# Changing a minibinder at the surface of a Sphingomonas BLUF protein

The surface covered by this minibinder lay near the C-terminal end of its target, a BLUF domain-containing protein from Sphingomonas. It comprised two helical stretches and their flanking loops, with hydrophobic side chains set among charged ones. Every effect on binding reported here rests on a calculation rather than an experiment, as does every structure.

Target sequence: MYSLVYVSRSLLPSGQAAAEIDSIVNVSTARNAAAGVTGALLYTGTRFAQLLEGEEAAVLDIMASIARDARHCDVVTIDQGPVAARRFSRWSLVYVGHSTFAAGIVERALAENGEPDGYALRNLMRLLQELARPLAPPPEE

Starting binder sequence: SKLEEKIDRVYDRGMSLGVRFDKKLKENGEDPDEHELFRKLKEYLDIVDDYRRYGDISEEEIDKILDELEEIIEEILRNQ

Here is the predicted structure of the unmutated complex.
Amino acid sequence: MYSLVYVSRSLLPSGQAAAEIDSIVNVSTARNAAAGVTGALLYTGTRFAQLLEGEEAAVLDIMASIARDARHCDVVTIDQGPVAARRFSRWSLVYVGHSTFAAGIVERALAENGEPDGYALRNLMRLLQELARPLAPPPEE
Amino acid sequence: SKLEEKIDRVYDRGMSLGVRFDKKLKENGEDPDEHELFRKLKEYLDIVDDYRRYGDISEEEIDKILDELEEIIEEILRNQ
């Protein structure tokens, strides 16, 4: 199981962001499901952040396609590597918003990229996981 | 340590609440950046985050900040 998280700068026009995001979601949902890739996409009005999770070759192949997408630039991989278990049951868009809280988490992860303690990365992971709801806990009654 | 455990527990509670509260406010047509209680939550989370990175205040001061942050969390939960 392989995990990759990136942040990028959005090039979406403000007046058409909703329609473009719907298009991204439709294409990504089908593509990622077909590849067994799960995760979360987040949009803050100025940035995308996304986690991809699955087989390494599939994740990296999808990431190469993402890196070529003209709807964003300045794509930075924040973290990647093998993981013990799948954390996301599906791929979904988990946030579209403009708050300084969410944007600040994303901006700090980018600004502090490569820092040994990883506090900014952990906050970004929390944002993505909390909004996506990790793989379901054991069923209640 | 006991203090480190408290920092992690309270910060995790506050961050999780902050994420959900942000989403709830947006769904209600409200602006999180102009909501007083949300702004206070964010302010205190930022203080804890700075302490975790820089150790910029004393252990006694961060412990008091954590108590105040818990009070803010409980106030938000009472109003939901």

The 80-residue binder met this surface with two helices and their connecting loop. On its first helix, M15 and V19 lay against target F101, while D12 and R20 formed salt bridges with target R126 and E130. Binder D33, in the loop, hydrogen-bonded to target T100. On the second helix, D49 and R53 paired with target R108 and E112.

Each trial changed the best design so far, initially the starting binder, and was judged against it. All arrows denote binder changes.

## Trial 1: D12→L and R52→Y

When D12→L and R52→Y were introduced, the predicted verdict for binding was severe impairment. Leucine could not keep D12's salt bridge to target R126, and tyrosine replaced an arginine lying against target Y119. No reliable bound arrangement emerged, so the new contacts were unknown.

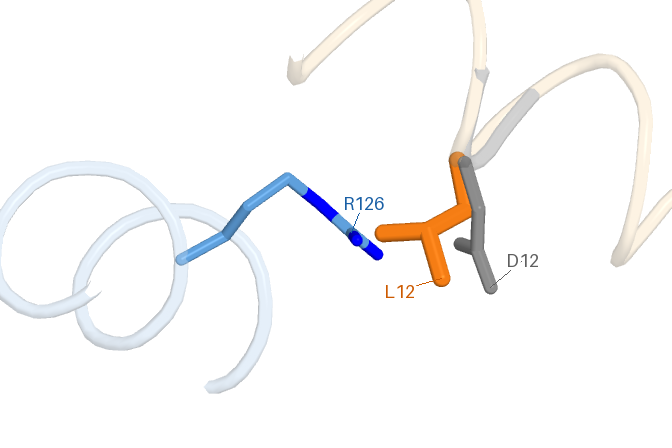
D12→L near target R126, overlaid on the earlier pose, with the old side chain gray, the new one orange and target residues blue. Here and below, any dashes link polar atoms that lie close in one sampled model; the description keeps to bonds found in a majority of the models.

## Trial 2: D12→E, M15→F and V19→H

For predicted binding, D12→E, M15→F and V19→H together were highly detrimental. The complex could not be modelled with confidence. Glutamate preserved the charge, but binder M15 and V19 had fitted against target F101 and neighbouring residues, where rigid rings may have been hard to accommodate.

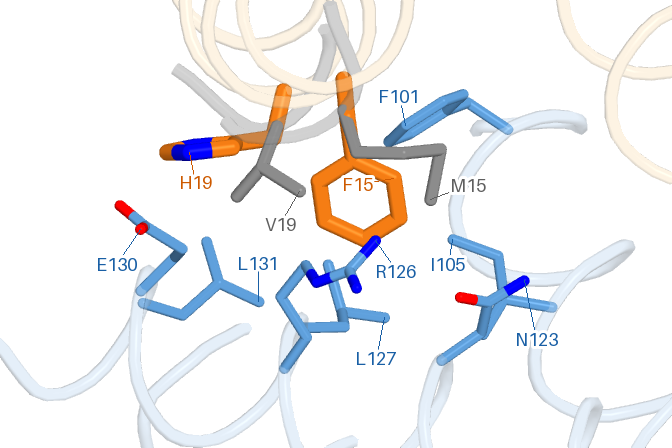
M15→F and V19→H with target F101, I105, L127 and L131.

## Trial 3: G18→S, K23→L, R52→A and R53→Q

By the model's reckoning, the G18→S, K23→L, R52→A and R53→Q variant bound far more weakly than the best design so far. Serine touched target F101, leucine met Y95 instead of L131, and alanine still reached Y119. Glutamine, however, lost the salt bridge to target E112, and binder D22 let go of target Y95. Those losses may have outweighed the new packing.

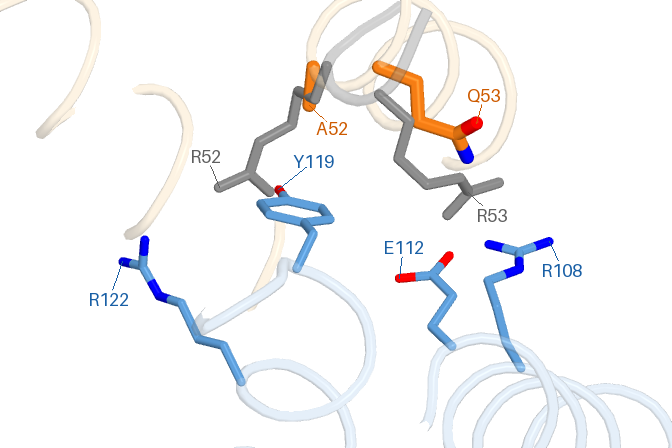
R53→Q and R52→A with target R108, E112, Y119 and R122.

## Trial 4: M15→Q, S16→Y and D49→E

With M15→Q, S16→Y and D49→E, the computed verdict was a large loss of binding. The binder's placement became uncertain. Glutamine put a polar amide where methionine had met target F101 and I105, and tyrosine replaced a small hydrogen-bonding partner of target E130. Either could have hurt, while D49→E kept its charge.

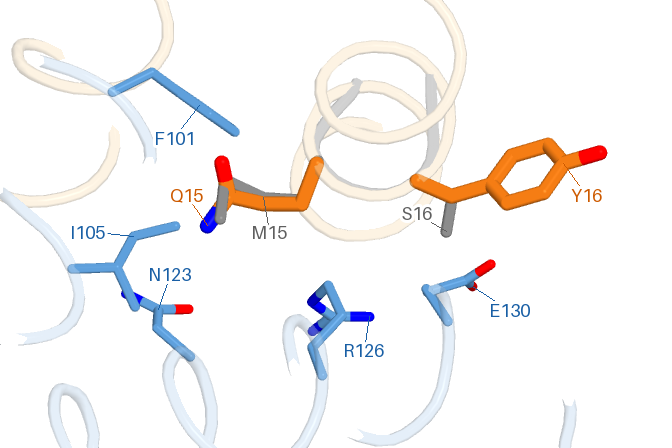
M15→Q and S16→Y overlaid on the earlier pose, with target F101, I105 and E130.

## Trial 5: R20→E and D50→E

R20→E with D50→E was predicted to be very harmful to binding. Reversing the charge at binder position 20, on the first helix, removed the salt bridge to target E130 and left the glutamate grazing L135. The binder shifted, and its V19 lost target L127. Position 50 made no lasting contact before or after, making the reversal the likelier cause.

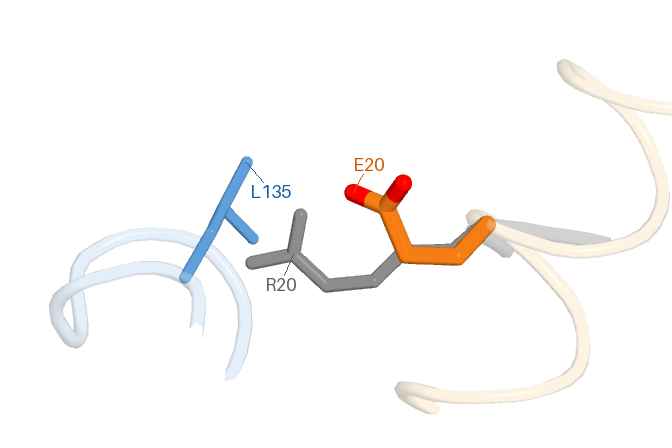
R20→E with target L135, the old binder overlaid on the new pose.

## Trial 6: G18→I and R52→F

The model rated the G18→I and R52→F variant a weaker binder than the best design so far. Isoleucine rested against target F101, and phenylalanine against Y119 and R126. Yet binder M15 lost target N123, and binder V19 lost target L127. Added bulk seemed to disturb the first helix's existing fit.

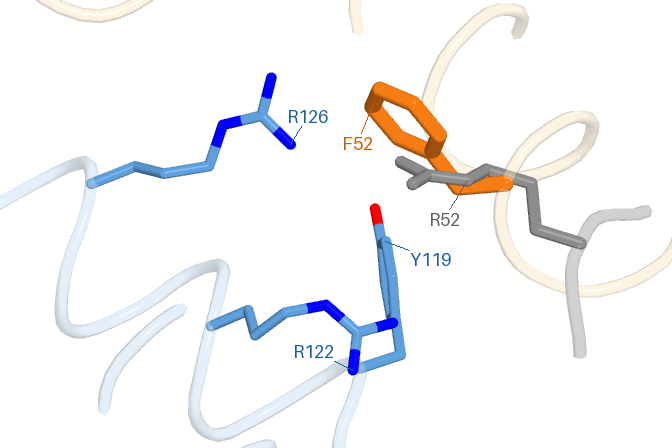
R52→F with target Y119, R122 and R126.

## Trial 7: D22→Y, D33→E and D49→E

Once D22→Y, D33→E and D49→E were in place, the predicted verdict was essentially no change. Tyrosine kept the hydrogen bonds to target Y95 and S99 and added contact with F101. E33 still bonded to target T100, and E49 still paired with target R108. Preserved chemistry plausibly explained the tie, and the changes were not kept.

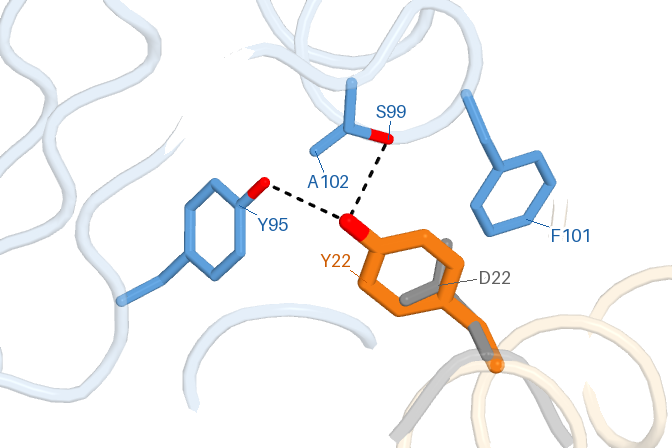
D22→Y with target Y95, S99 and F101, the old binder overlaid on the new pose.

## Trial 8: S16→E and D33→E

For modelled binding, S16→E with D33→E was strongly detrimental. Binder E16 gained a salt bridge to target R126 but sat beside the like charge of target E130, serine's former partner. E33 lost the bond to target T100's backbone. Because D33→E had been tolerated in the previous combination, suspicion fell mainly on the acid at 16.

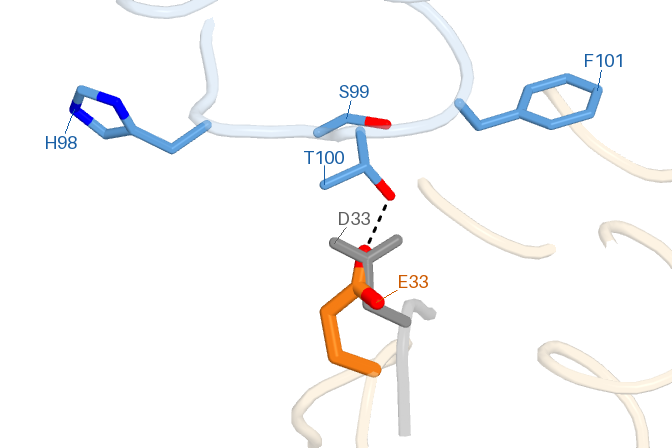
D33→E with target H98, S99, T100 and F101.

## Trial 9: D33→K and K42→R

As modelled, the D33→K and K42→R variant was a much weaker binder. It had no dependable docked position. Binder D33 had bonded to both the side chain and backbone of target T100, and lysine cannot accept hydrogen bonds as a carboxylate does. That seemed more disruptive than arginine at 42, on the second helix beside target F101, though neither was tested alone.

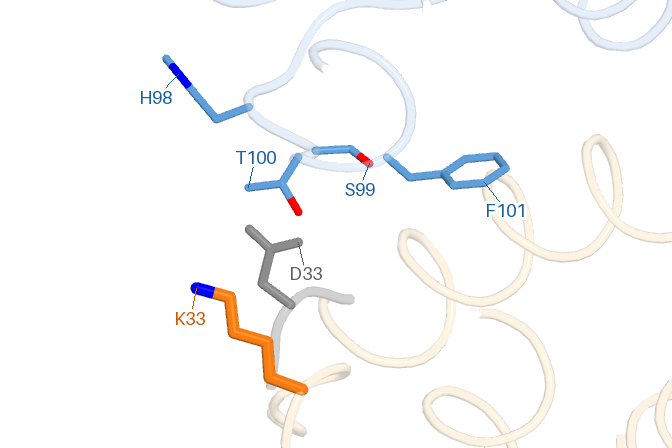
D33→K with target S99, T100 and F101.

## Trial 10: D12→L, D33→W, F38→H and K42→H

When D12→L, D33→W, F38→H and K42→H came together, the forecast for binding was severe impairment. The acids that had held target R126 and T100 were gone, and histidines replaced two neighbours of target F101. Without a trustworthy complex, the damage could not be apportioned.

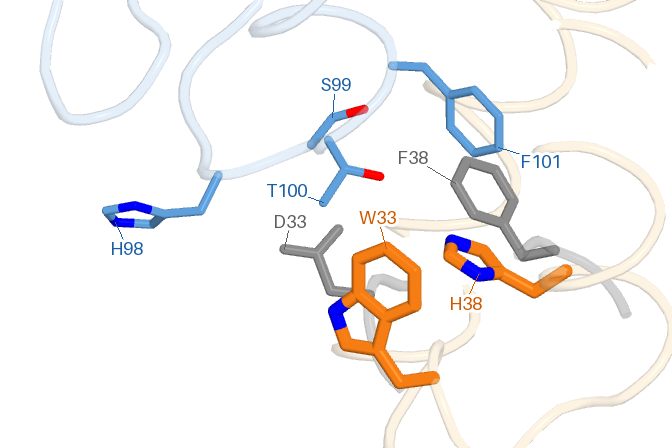
D33→W and F38→H with target S99, T100 and F101.

## Trial 11: G18→P, R20→S, K42→A and R52→K

G18→P, R20→S, K42→A and R52→K were collectively very unfavorable for predicted binding. No convincing pose was found. Proline may have distorted the first helix, while serine gave up the charge facing target E130. Alanine shortened a contact with target T100 and F101, and lysine was a milder substitution beside target Y119.

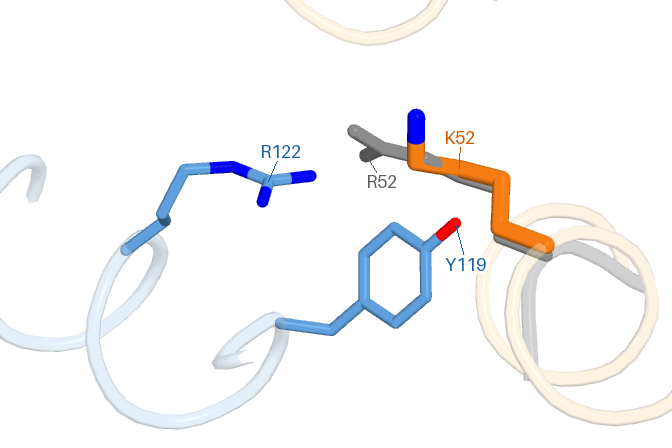
R52→K overlaid on the earlier pose, with target Y119 and R122.

## Trial 12: D33→F and D49→Y

By the model's estimate, the D33→F and D49→Y variant bound more weakly than the best design so far. Phenylalanine only brushed target T100, forfeiting the loop's hydrogen bonds. Tyrosine traded the salt bridge to target R108 for packing against R108 and Y119 and a hydrogen bond to E112. These gains apparently fell short of the losses.

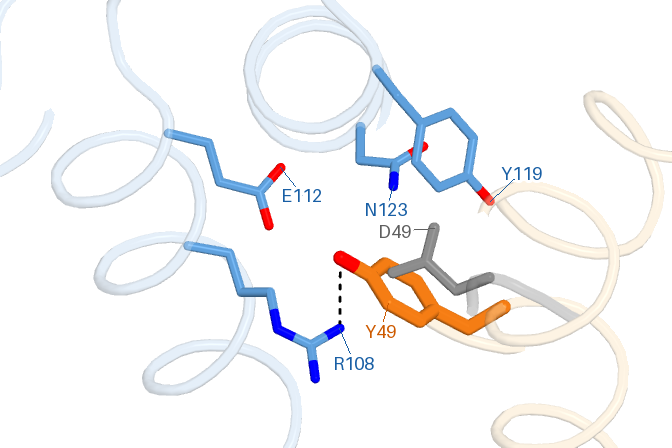
D49→Y with target R108, E112 and Y119.

## Trial 13: Y11→D, K23→R and K26→L

With Y11→D, K23→R and K26→L, all on the first helix, the predicted verdict was improvement. Lysine 23 had touched only target L131. Arginine spread along the stretch from target E130 to L135 and bonded to the backbone of E130 and R133, despite R133's like charge. Its forked tip suits backbone carbonyls, which may have helped.

Position 11 switched its hydrogen bond from target N123 to Y119, and L26 stayed against target V96 without lysine's backbone bond. Binder R20 lost its salt bridge, evidently a dispensable one. All three changes were carried forward, with the credit undivided.

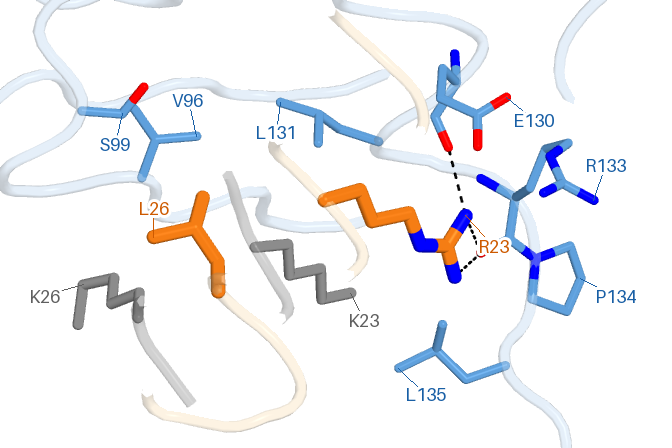
K23→R and K26→L with target V96, E130, L131, R133 and L135.

## Trial 14: S16→I, R20→P and R53→M

For computed binding, S16→I, R20→P and R53→M were sharply detrimental. Isoleucine scarcely reached target E130, and proline lost that contact while probably straining the helix. Methionine lay against target R108, E112 and A120 but could not keep the salt bridge to E112.

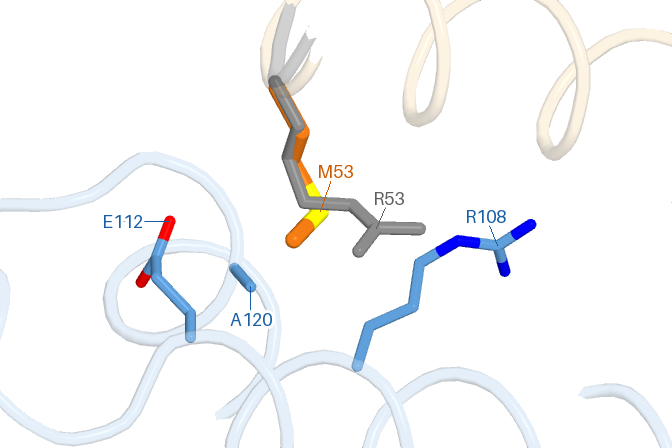
R53→M with target R108, E112 and A120, the old binder overlaid on the new pose.

## Trial 15: D12→N and R53→K

The model judged the D12→N and R53→K variant about as good a binder as the best design so far. Asparagine replaced the salt bridge to target R126 with a hydrogen bond, and lysine only skimmed target E112. Neither charge pair appeared essential, though renewed contact between binder D22 and target Y95 may have compensated. The changes were not retained.

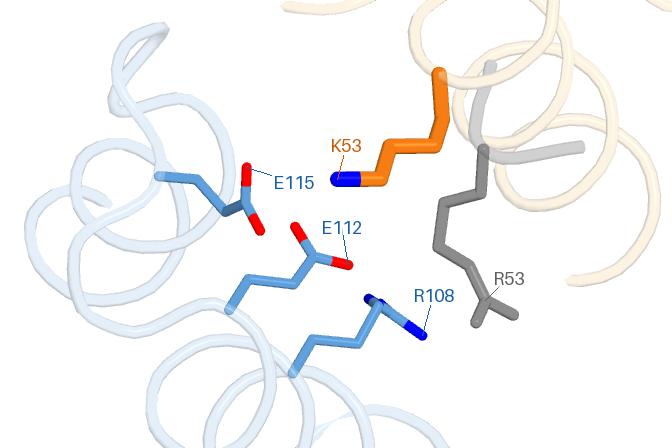
R53→K with target R108, E112 and E115.

## Trial 16: G18→E, L26→S and P32→Y

After G18→E, L26→S and P32→Y, the computed verdict was a steep decline in binding. The model could not place the binder reliably. Glutamate brought charge near hydrophobic target F101, serine shrank the side chain touching target V96, and tyrosine replaced a loop proline near target S99. Any of these could have contributed.

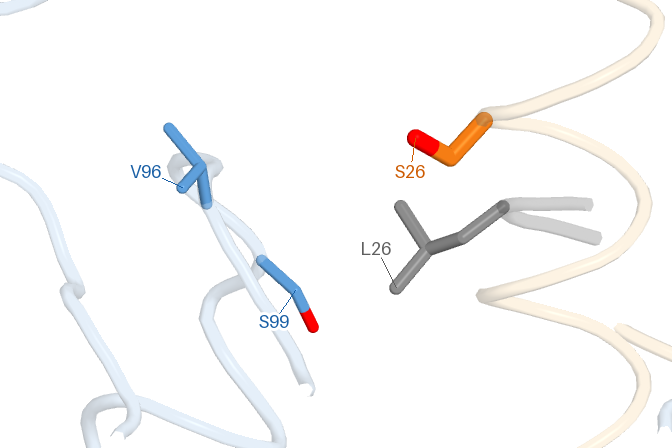
L26→S with target V96 and S99.

## Trial 17: S16→N and R23→W

For predicted binding, S16→N with R23→W was beneficial. Serine had by then only grazed target R126, whereas asparagine lay against it and formed a hydrogen bond. Tryptophan surrendered arginine's backbone bonds but settled against target Y95, V96 and L131, a hydrophobic patch suited to a broad ring. Binder R20 also regained its salt bridge to target E130. Both changes were kept.

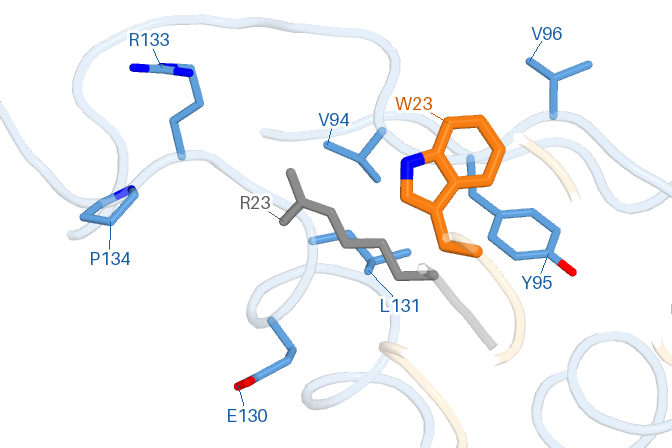
R23→W with target Y95, V96, E130, L131 and R133.

## Trial 18: D22→H, W23→R, F38→M and K42→N

By the model's reckoning, the D22→H, W23→R, F38→M and K42→N variant was a stronger binder than the best design so far. Histidine retained contact with target Y95 and F101 and the bond to S99. Arginine recovered the backbone bonds to target E130 and R133, while M38 and N42 both still met target F101.

Elsewhere, binder E27 reached target L135 and binder D50 paired with target R108, suggesting a subtle reseating. All four changes were carried forward, although the combination could not show that arginine itself beat tryptophan.

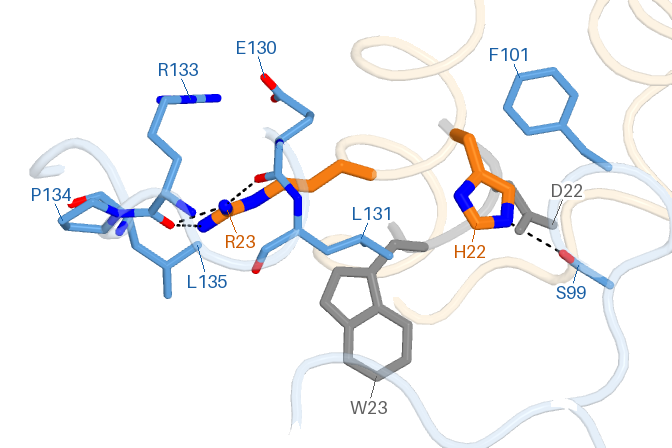
W23→R and D22→H with target S99, F101, E130 and R133.

## Trial 19: M15→Q, G18→L, H22→N and E27→W

When M15→Q, G18→L, H22→N and E27→W were introduced, the predicted verdict was severe impairment. No credible complex resulted. Three changes reshaped the surface facing target F101, and tryptophan added bulk near target L135. Replacing M15 or G18 had accompanied earlier setbacks, making those changes plausible suspects.

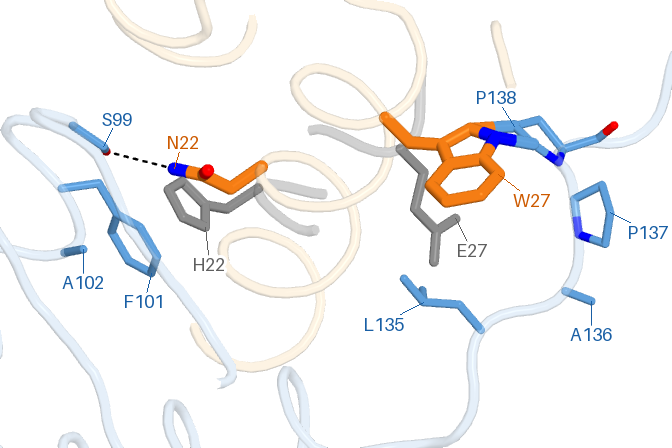
H22→N and E27→W with target S99, F101 and L135.

## What the predictions favor for this target

The best design overall came from trial 18. It had a confidently modelled interface and was predicted to bind far better than the start, carrying Y11→D, S16→N, D22→H, K23→R, K26→L, F38→M and K42→N.

Final binder sequence: SKLEEKIDRVDDRGMNLGVRFHRKLLENGEDPDEHELMRKLNEYLDIVDDYRRYGDISEEEIDKILDELEEIIEEILRNQ

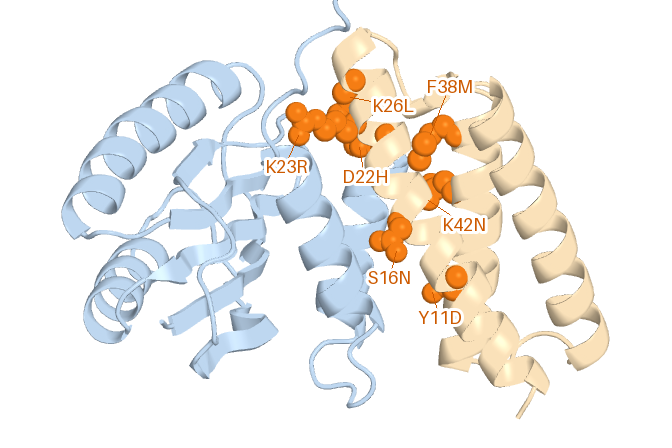
The final complex, with the target pale blue, the binder pale orange and side chains that differ from the start as orange spheres.

The predictions favored a close fit around target F101, supplied by binder M15, V19, H22, M38 and N42. Methionine at 15, valine at 19 and glycine at 18 looked worth preserving, since every variant replacing them fared worse, although always alongside other changes.

Around that centre, they favored short polar side chains facing target R126, with aspartate or asparagine at binder position 12 and asparagine at 16. Acids suited position 33, beside target T100, and position 49, beside target R108. Position 23 accepted either arginine bonding to the target backbone or tryptophan covering the hydrophobic patch. The better designs also kept arginine at 20, near target E130, and at 52, against target Y119, with a positive residue at 53 facing target E112.

The predictions argued against proline within the first helix, acids at binder positions 16 and 20 near target E130, and aromatic or positive replacements for binder D33. Extra packing seldom appeared to pay when it displaced established contacts.